# Designing an antibody against a Streptomyces PqqD family chaperone

The target is a PqqD family peptide modification chaperone from Streptomyces: MLTVAPGVYHADTEQGTAILNTRTGQWLSLAPAATQVWREALRHGSVDGLADRIAVPAGLDPAATQAAVARCVAALLEHGVLIDVARPVARRRRRWWR

The starting antibody Fv, with VH and VL each numbered sequentially: VH: EVQLQESGPSLVKPSQTLSLTCSVTGDSITSFYYSWIRKFPGNKLEYMGYIDFYGITRYHPSLKSRISITRDTSKNQHYLQLSSVTTEDTATYYCANDNRGYWGEGTLVTVSA VL: DIVLTQSPATLSVTPGDSVSLSCRASQSVSFFLHWYQQKSHESPRLLIKYAEFRSSGIPSRFSGSGSGTDFTLSINSVETEDFGMYFCQQTYSFPNTFGGGTKLEIK

Computed backbone of the complex, before any changes:
Amino acid sequence: MLTVAPGVYHADTEQGTAILNTRTGQWLSLAPAATQVWREALRHGSVDGLADRIAVPAGLDPAATQAAVARCVAALLEHGVLIDVARPVARRRRRWWR
Amino acid sequence: EVQLQESGPSLVKPSQTLSLTCSVTGDSITSFYYSWIRKFPGNKLEYMGYIDFYGITRYHPSLKSRISITRDTSKNQHYLQLSSVTTEDTATYYCANDNRGYWGEGTLVTVSA
Amino acid sequence: DIVLTQSPATLSVTPGDSVSLSCRASQSVSFFLHWYQQKSHESPRLLIKYAEFRSSGIPSRFSGSGSGTDFTLSINSVETEDFGMYFCQQTYSFPNTFGGGTKLEIK
Repeated sequence: MLTVAPGVYHADTEQGTAILNTRTGQWLSLAPAATQVWREALRHGSVDGLADRIAVPAGLDPAATQAAVARCVAALLEHGVLIDVARPVARRRRRWWR
Repeated sequence: EVQLQESGPSLVKPSQTLSLTCSVTGDSITSFYYSWIRKFPGNKLEYMGYIDFYGITRYHPSLKSRISITRDTSKNQHYLQLSSVTTEDTATYYCANDNRGYWGEGTLVTVSA
Repeated sequence: DIVLTQSPATLSVTPGDSVSLSCRASQSVSFFLHWYQQKSHESPRLLIKYAEFRSSGIPSRFSGSGSGTDFTLSINSVETEDFGMYFCQQTYSFPNTFGGGTKLEIK
């Protein structure tokens, strides 16, 4: 289950999302597509089904899109802004989001 | 550590297509998009556009009819093509990674008859 | 496009002086404002990201402040290596835009 890492903050722009990892001091700038991956992971704890939702409207190859989504998740994990926890779904915020 | 290097012709004739290559070395798994930026004589900087990890591009509106950004992920290279150039396209061209302060050295392209 | 207006265009100082450079946006960019230094024949060097965060390796004499439309880059006790051009950049709204620059030169 994917969740935001401790000490990580994010803010939206008109073109995507900026993420600050306070543990490393690194900032990440996400374009719209990577922002979709980020938001999916935070909302649902997984990116299951996201590649199809991206590929169909954009006319992209589904297999290539699945690989790209997987690489984006791997990058977010490597930057330490996402973590993969082996737990039942946990609510970080009640009302659907803080 | 990520390093970027621009390459291509330094002289292009008006009406031709300017073509540049950005070669990326180092950690490419953490990159989400690559950008092209140019600096005109007189120190004006212009963000030309980007290509993301899906291969989806976004271009400056003033260039949209003339610009193409593509990639070859097996070579870890990104390409800029700018068609129908005029002398007003004379500039130093840079590639950059995720706007995190990693810019290439830049390459001066002169458009002259 | 969001216009970034830098002032002054040129700032002449003696090493050891403290200076402030201004960048004003035509509409709010929140804190999505970055500062670059560019010396002759070099690529831009990122100094400050997200209004106030120094990039890795940047000396503490550089600091940034501001949000919304008004931003300042401060250099406390200018050193001879600091002379050159300074640009602000916004990344809030596409296309990203840059200011016209401030030239910091020796008096």

Every structure and binding effect here is a computed prediction, not a measurement.

## VH F53V

Problem: What happens when valine replaces VH Phe53 in CDR-H2?

Solution: The candidate is a far poorer predicted binder, with no reliable placement on the target. The phenylalanine rests against the target's Ala33, Ala34, Ala68 and Cys72. Short, branched valine may be unable to reach this helical surface.

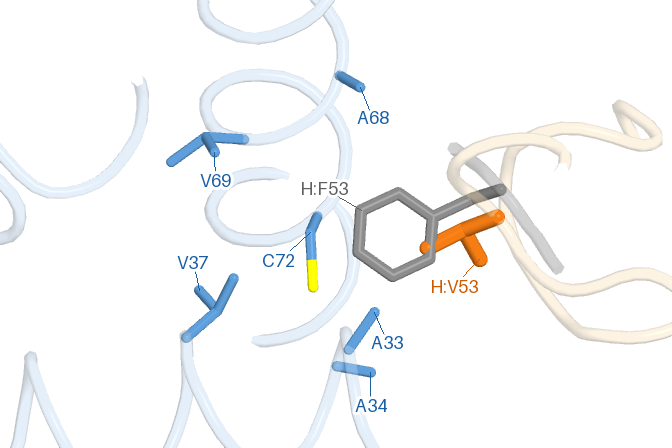
VH F53V laid onto the earlier pose near Ala33, Ala68 and Cys72, with the old side chain gray, the new one orange and target residues blue. Only one of the repeated predictions is pictured each time, with dashes for its possible hydrogen bonds; only those that persist from model to model count as bonds in the text.

## VH Y54M

Problem: Can methionine stand in for the neighboring VH Tyr54?

Solution: The modelled interaction gets much stronger, and this becomes the parent sequence. Methionine keeps tyrosine's contacts with the target's Ala33, Ile54 and Ala68, trading Val69 for Thr65. This largely nonpolar patch plausibly prefers a side chain without a hydroxyl.

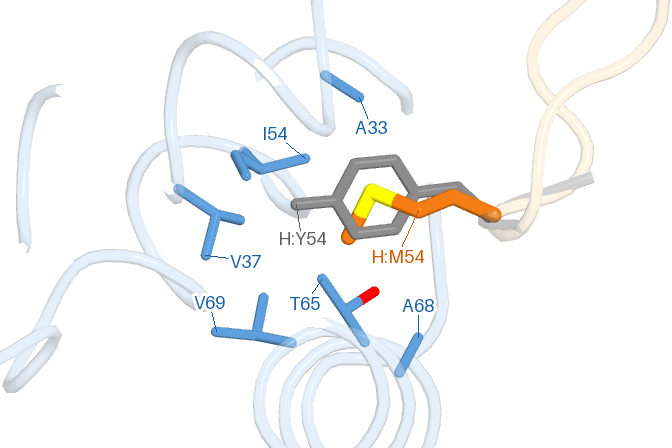
VH Y54M beside the target's Ala33, Ile54, Thr65, Ala68 and Val69.

## VH F53M/VL F94P

Problem: How does methionine at VH 53 fare alongside proline at VL 94, in CDR-L3?

Solution: The pair is computed to be unfavorable and is dropped. VH Met53 holds the target's Ala34 and Cys72 but lets go of Ala33 and Ala68. VL Pro94 sits against the target's Gln15, which phenylalanine only grazes. This candidate alone cannot separate the two effects.

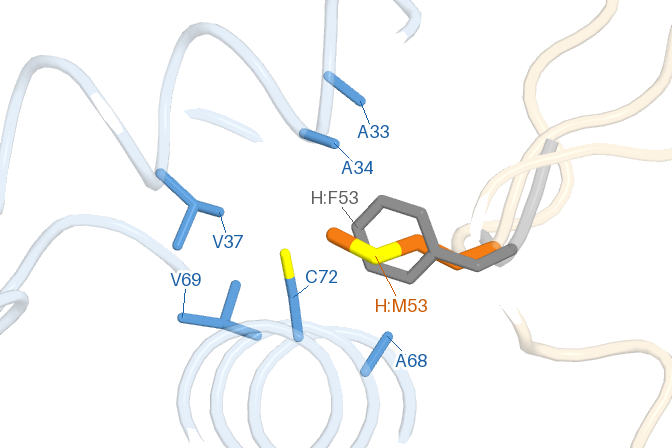
VH F53M near the target's Ala33, Ala34, Ala68 and Cys72.

## VL F94P

Problem: What does the proline do by itself?

Solution: It is expected to hurt badly. VL Pro94 again meets the target's Gln15, but VH Tyr33 loses its hydrogen bond to the target's Ser29. Proline's constrained backbone may disturb the loop. Since the preceding pair suffers less, VH F53M may have softened the damage.

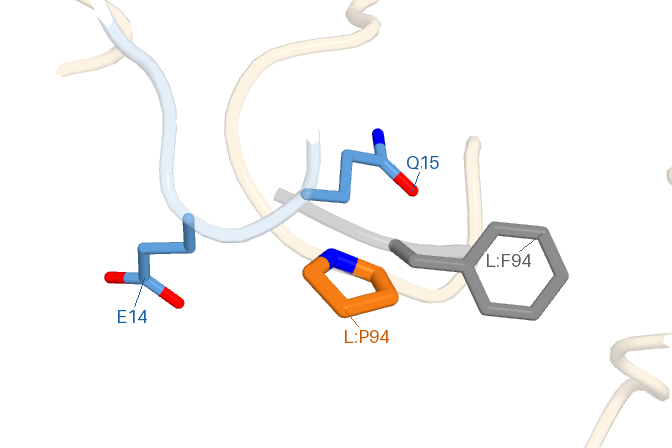
VL F94P beside the target's Glu14 and Gln15.

## VH T30R/F53L

Problem: What comes of arginine at VH 30, in CDR-H1, together with leucine at VH 53?

Solution: The candidate is a better predicted binder, and both changes enter the parent sequence. VH Thr30 touches only the target's His79. Arginine keeps a hydrogen bond there, adds another involving backbone, and reaches the target's Glu78, a natural partner for its positive charge. VH Leu53 retains only the target's Cys72. The contacts point toward arginine, but neither change is tested alone.

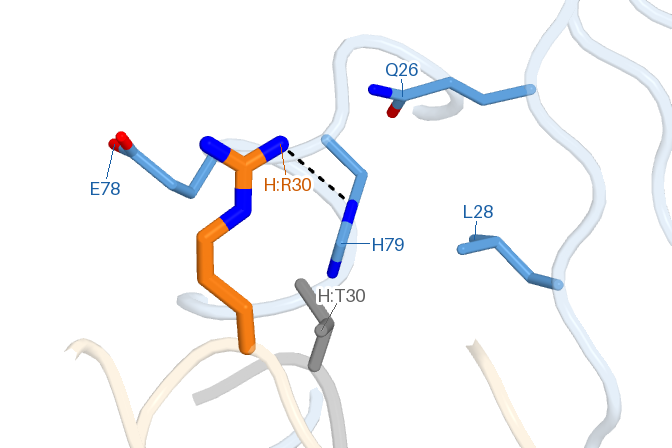
VH T30R near the target's Glu78 and His79.

## VH Y50E

Problem: Is glutamate an option in place of VH Tyr50, in CDR-H2?

Solution: The modelled interaction gets much weaker. Tyrosine lies against the target's Ala31, whereas glutamate merely brushes Ala31 and Pro32, neither of which can balance its charge. A new hydrogen bond from VH Arg58 to the target's Gln15 does not compensate.

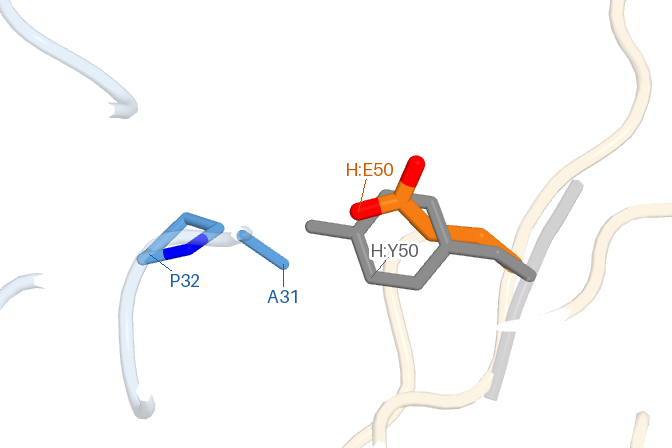
VH Y50E beside the target's Ala31 and Pro32.

## VH Y33H/VL Y50M

Problem: What if tyrosines in CDR-H1 and CDR-L2 become histidine and methionine, respectively?

Solution: Together they are predicted to be very harmful. VH His33 loses tyrosine's hydrogen bond to the target's Ser29. VL Met50 gives up the target's Trp27 and hardly reaches Ala18. VH Arg30 also slips from the target's His79. Either change could be responsible.

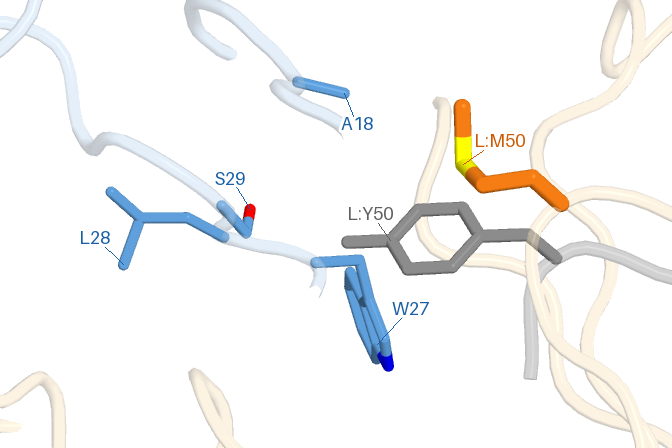
VL Y50M near the target's Ala18 and Trp27.

## VH M54K

Problem: Does lysine, another long, flexible side chain, work at VH 54?

Solution: This is a far poorer predicted binder, and its pose is uncertain. Methionine in the parent sequence nestles against the target's Ala33, Ala68 and Val69. Lysine would bring a charge into that nonpolar patch, probably at a high cost in lost hydration.

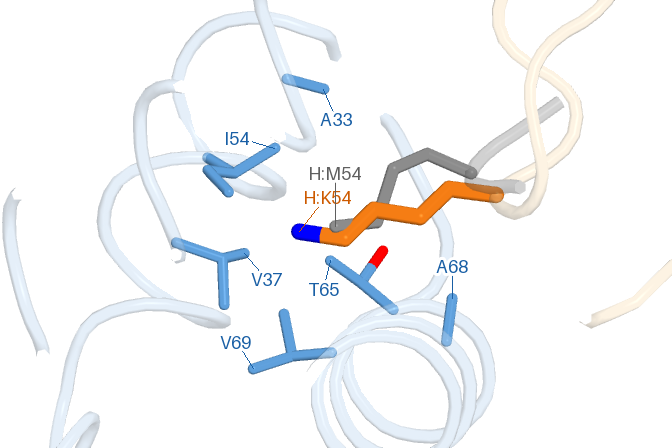
VH M54K laid onto the earlier pose, near the target's Ala33, Ala68 and Val69.

## VH Y33Q

Problem: Can glutamine take over from VH Tyr33?

Solution: The change is computed to be strongly unfavorable. Tyrosine both presses against the target's Ser29 and hydrogen bonds to it, while glutamine scarcely makes contact. VH Arg30 also loses its packing against the target's Glu78. Like histidine, glutamine can form hydrogen bonds but seems to lack the reach needed here.

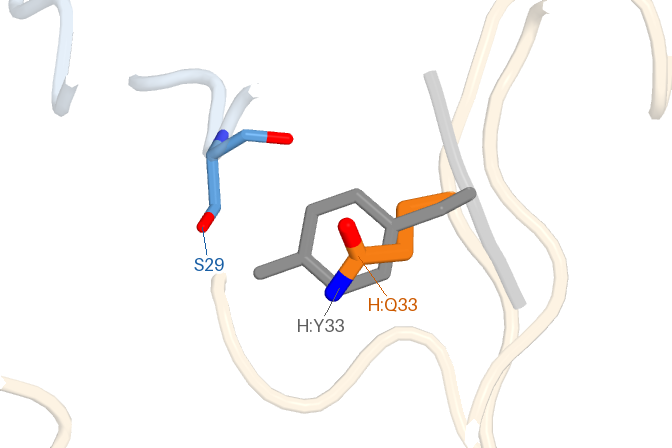
VH Y33Q beside the target's Ser29, with the old binder laid onto the new pose.

## VL F32D

Problem: What follows from turning VL Phe32, in CDR-L1, into aspartate?

Solution: Predicted binding weakens sharply. The ring covers the target's Ala11, Thr13 and Ala18, and aspartate keeps only a glancing contact with Thr13. A small, charged group is probably a poor cover for these methyl groups. The target's Ser29 also swaps its hydrogen bond partner from VH Tyr33 to VL Tyr50.

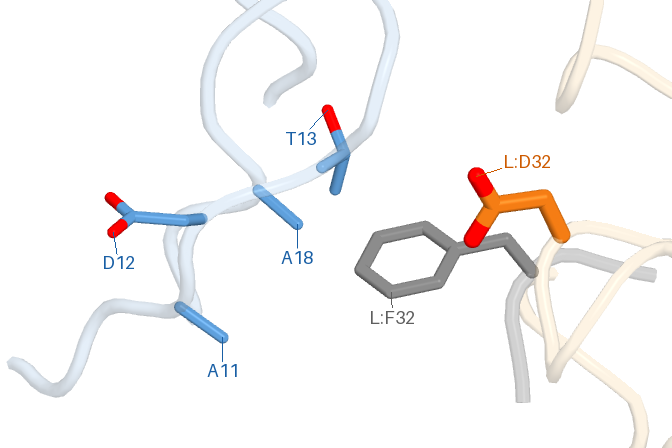
VL F32D near the target's Ala11, Thr13 and Ala18.

## VH R30T/VL Y50I

Problem: How does restoring threonine at VH 30 combine with isoleucine at VL 50?

Solution: The combination is expected to hurt greatly. Threonine abandons the target's Glu78 and His79 and just skims Arg71. VL Ile50 keeps the target's Trp27 but exchanges Ala18 for Leu20. Other contacts form around Trp27, while VH Phe32 leaves the target's Leu30 and Cys72. The blame cannot be assigned to one change.

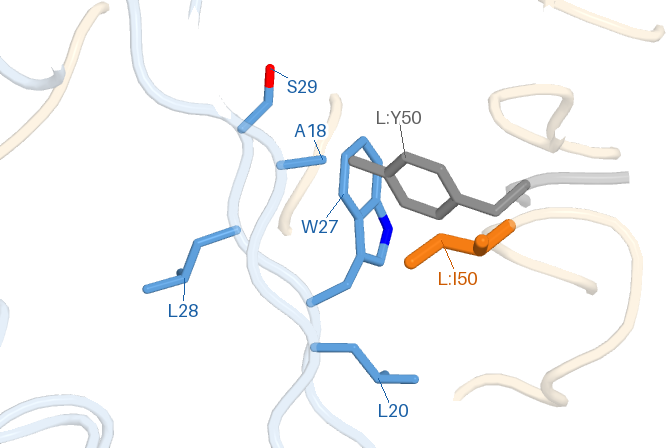
VL Y50I near the target's Ala18, Leu20 and Trp27.

## VL F31L/Y50R

Problem: What about leucine at VL 31, in CDR-L1, with arginine at VL 50?

Solution: The candidate is a much poorer predicted binder and has no dependable pose. In the parent sequence, both rings lean on the target's Trp27, with VL Phe31 also reaching Ala11 and VL Tyr50 reaching Ala18. Removing both may dismantle the aromatic cluster around the tryptophan.

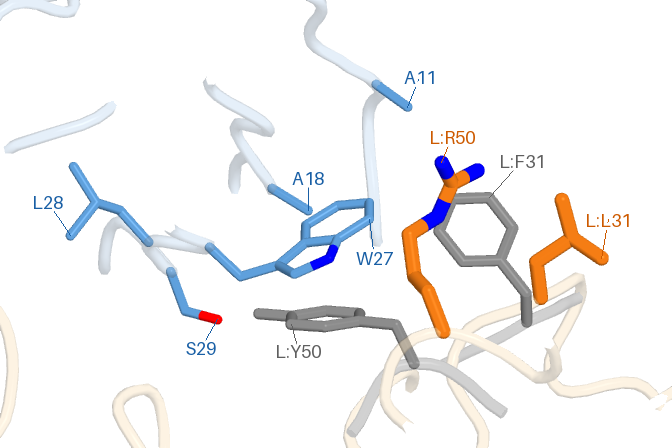
VL F31L/Y50R near the target's Ala11, Ala18 and Trp27.

## VH M54F

Problem: How does phenylalanine compare with methionine at VH 54?

Solution: The modelled interaction gets stronger, making this the parent sequence. The ring keeps the target's Ala33, Ala68 and Val69 and adds Ile54 and Thr65. Nearby, VH Ser28 and VH Leu53 engage the target's Arg71. Phenylalanine seems to fill the patch better than methionine, without tyrosine's hydroxyl or lysine's charge.

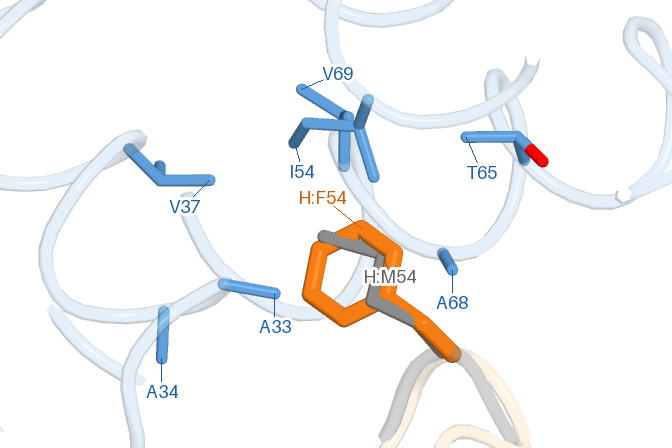
VH M54F beside the target's Ala33, Ile54, Thr65, Ala68 and Val69.

## VH R30S/L53I

Problem: What is the effect of serine at VH 30 with isoleucine at VH 53?

Solution: The pair is predicted to be harmful. In the parent sequence, VH Arg30 now forms a salt bridge with the target's Glu78 and hydrogen bonds to His79. Serine replaces these with a backbone hydrogen bond to the target's Arg71. VH Ile53 keeps the target's Cys72 and trades Arg71 for Ala33. The lost arginine network is a plausible cause, though isoleucine may contribute.

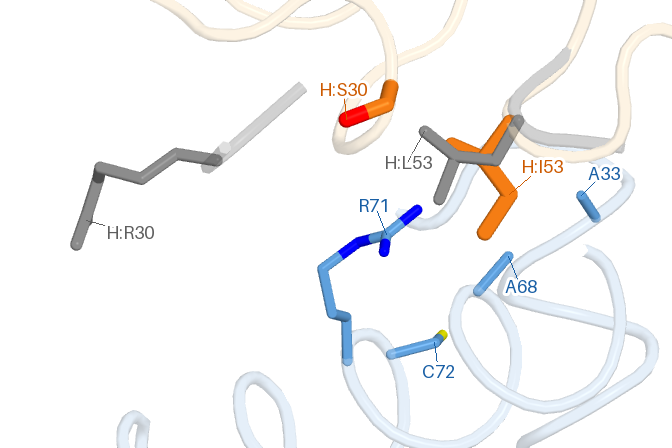
VH R30S/L53I near the target's Ala33, Arg71 and Cys72, with the old binder laid onto the new pose.

## VH R30S/I56R

Problem: And if that serine comes with arginine at VH 56, in CDR-H2?

Solution: This is also a poorer predicted binder, and the pose shifts. Serine again turns from the target's Glu78 and His79 toward Arg71. VH Ile56 lies on the target's Ala58 and Leu60, while arginine keeps Ala58, meets Ile54 and hydrogen bonds to Gln36. Both serine candidates pull VH Phe32 off the target's Leu28 and Leu30, hinting that VH Arg30 steadies its loop.

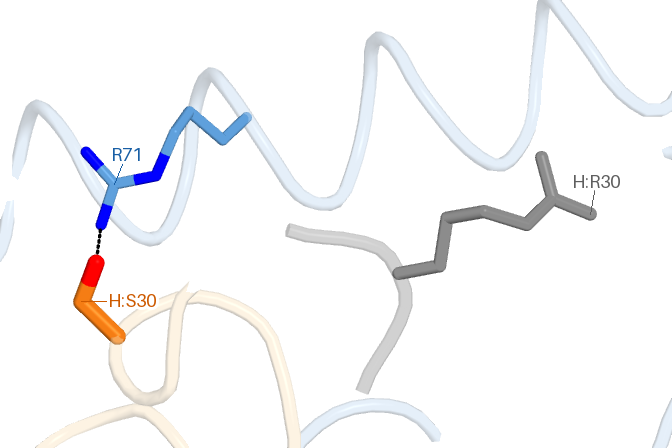
VH R30S beside the target's Arg71, with the old binder laid onto the new pose.

## VL S93A

Problem: Does it matter if VL Ser93, in CDR-L3, becomes alanine?

Solution: The change is predicted to be harmless but brings no clear gain, so the parent sequence stays. Alanine still touches the target's Glu14 without serine's hydrogen bond, suggesting that this bond contributes little.

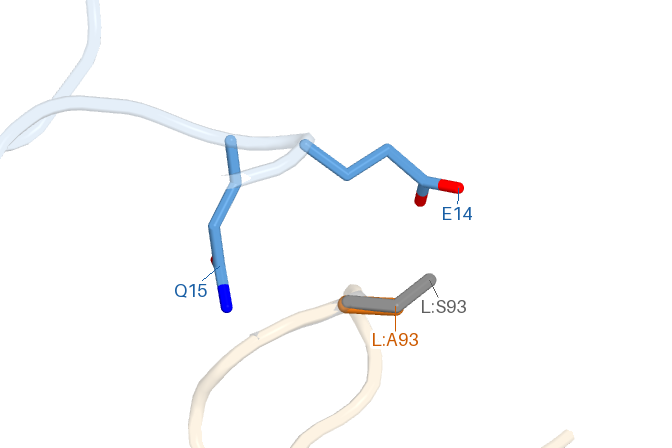
VL S93A beside the target's Glu14 and Gln15.

## What this target wants

The best design carries VH T30R/F53L/Y54F and an unchanged VL. It is a far better predicted binder than the start, with a confidently modelled interface.

Its sequence: VH: EVQLQESGPSLVKPSQTLSLTCSVTGDSIRSFYYSWIRKFPGNKLEYMGYIDLFGITRYHPSLKSRISITRDTSKNQHYLQLSSVTTEDTATYYCANDNRGYWGEGTLVTVSA VL: DIVLTQSPATLSVTPGDSVSLSCRASQSVSFFLHWYQQKSHESPRLLIKYAEFRSSGIPSRFSGSGSGTDFTLSINSVETEDFGMYFCQQTYSFPNTFGGGTKLEIK

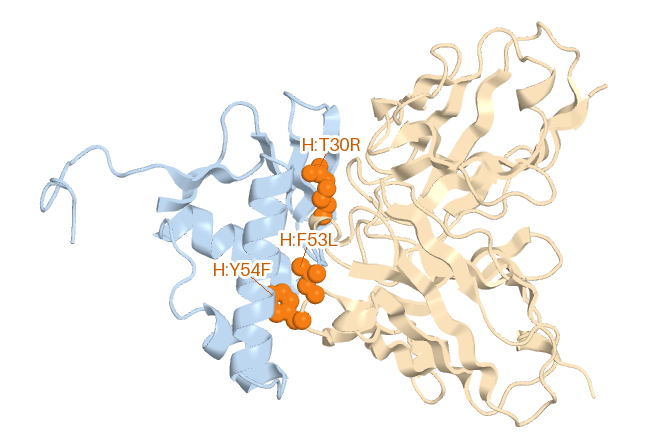
The final complex, with the target pale blue, the binder pale orange and side chains that differ from the start as orange spheres.

On the target's helices, the predictions favor a large nonpolar side chain at VH 54, ideally phenylalanine. Leucine or phenylalanine serves at VH 53. Arginine at VH 30 appears to suit the target's Glu78 and His79, although it is only ever changed alongside another residue. VH Phe32, never varied, covers a broad hydrophobic surface nearby.

Elsewhere they favor keeping the aromatics: VH Tyr33 at the target's Ser29, VH Tyr50 at Ala31, and VL Phe32 over Ala11, Thr13 and Ala18. Evidence for VL Phe31 and VL Tyr50 around the target's Trp27 comes only from paired changes. CDR-L3 hydrogen bonds to the target's Glu14 and Gln15, but VL 93 tolerates alanine.

The predictions argue against charges on the nonpolar patches facing VH 50, VH 54 and VL 32, shorter polar residues at VH 33, valine at VH 53 and proline at VL 94.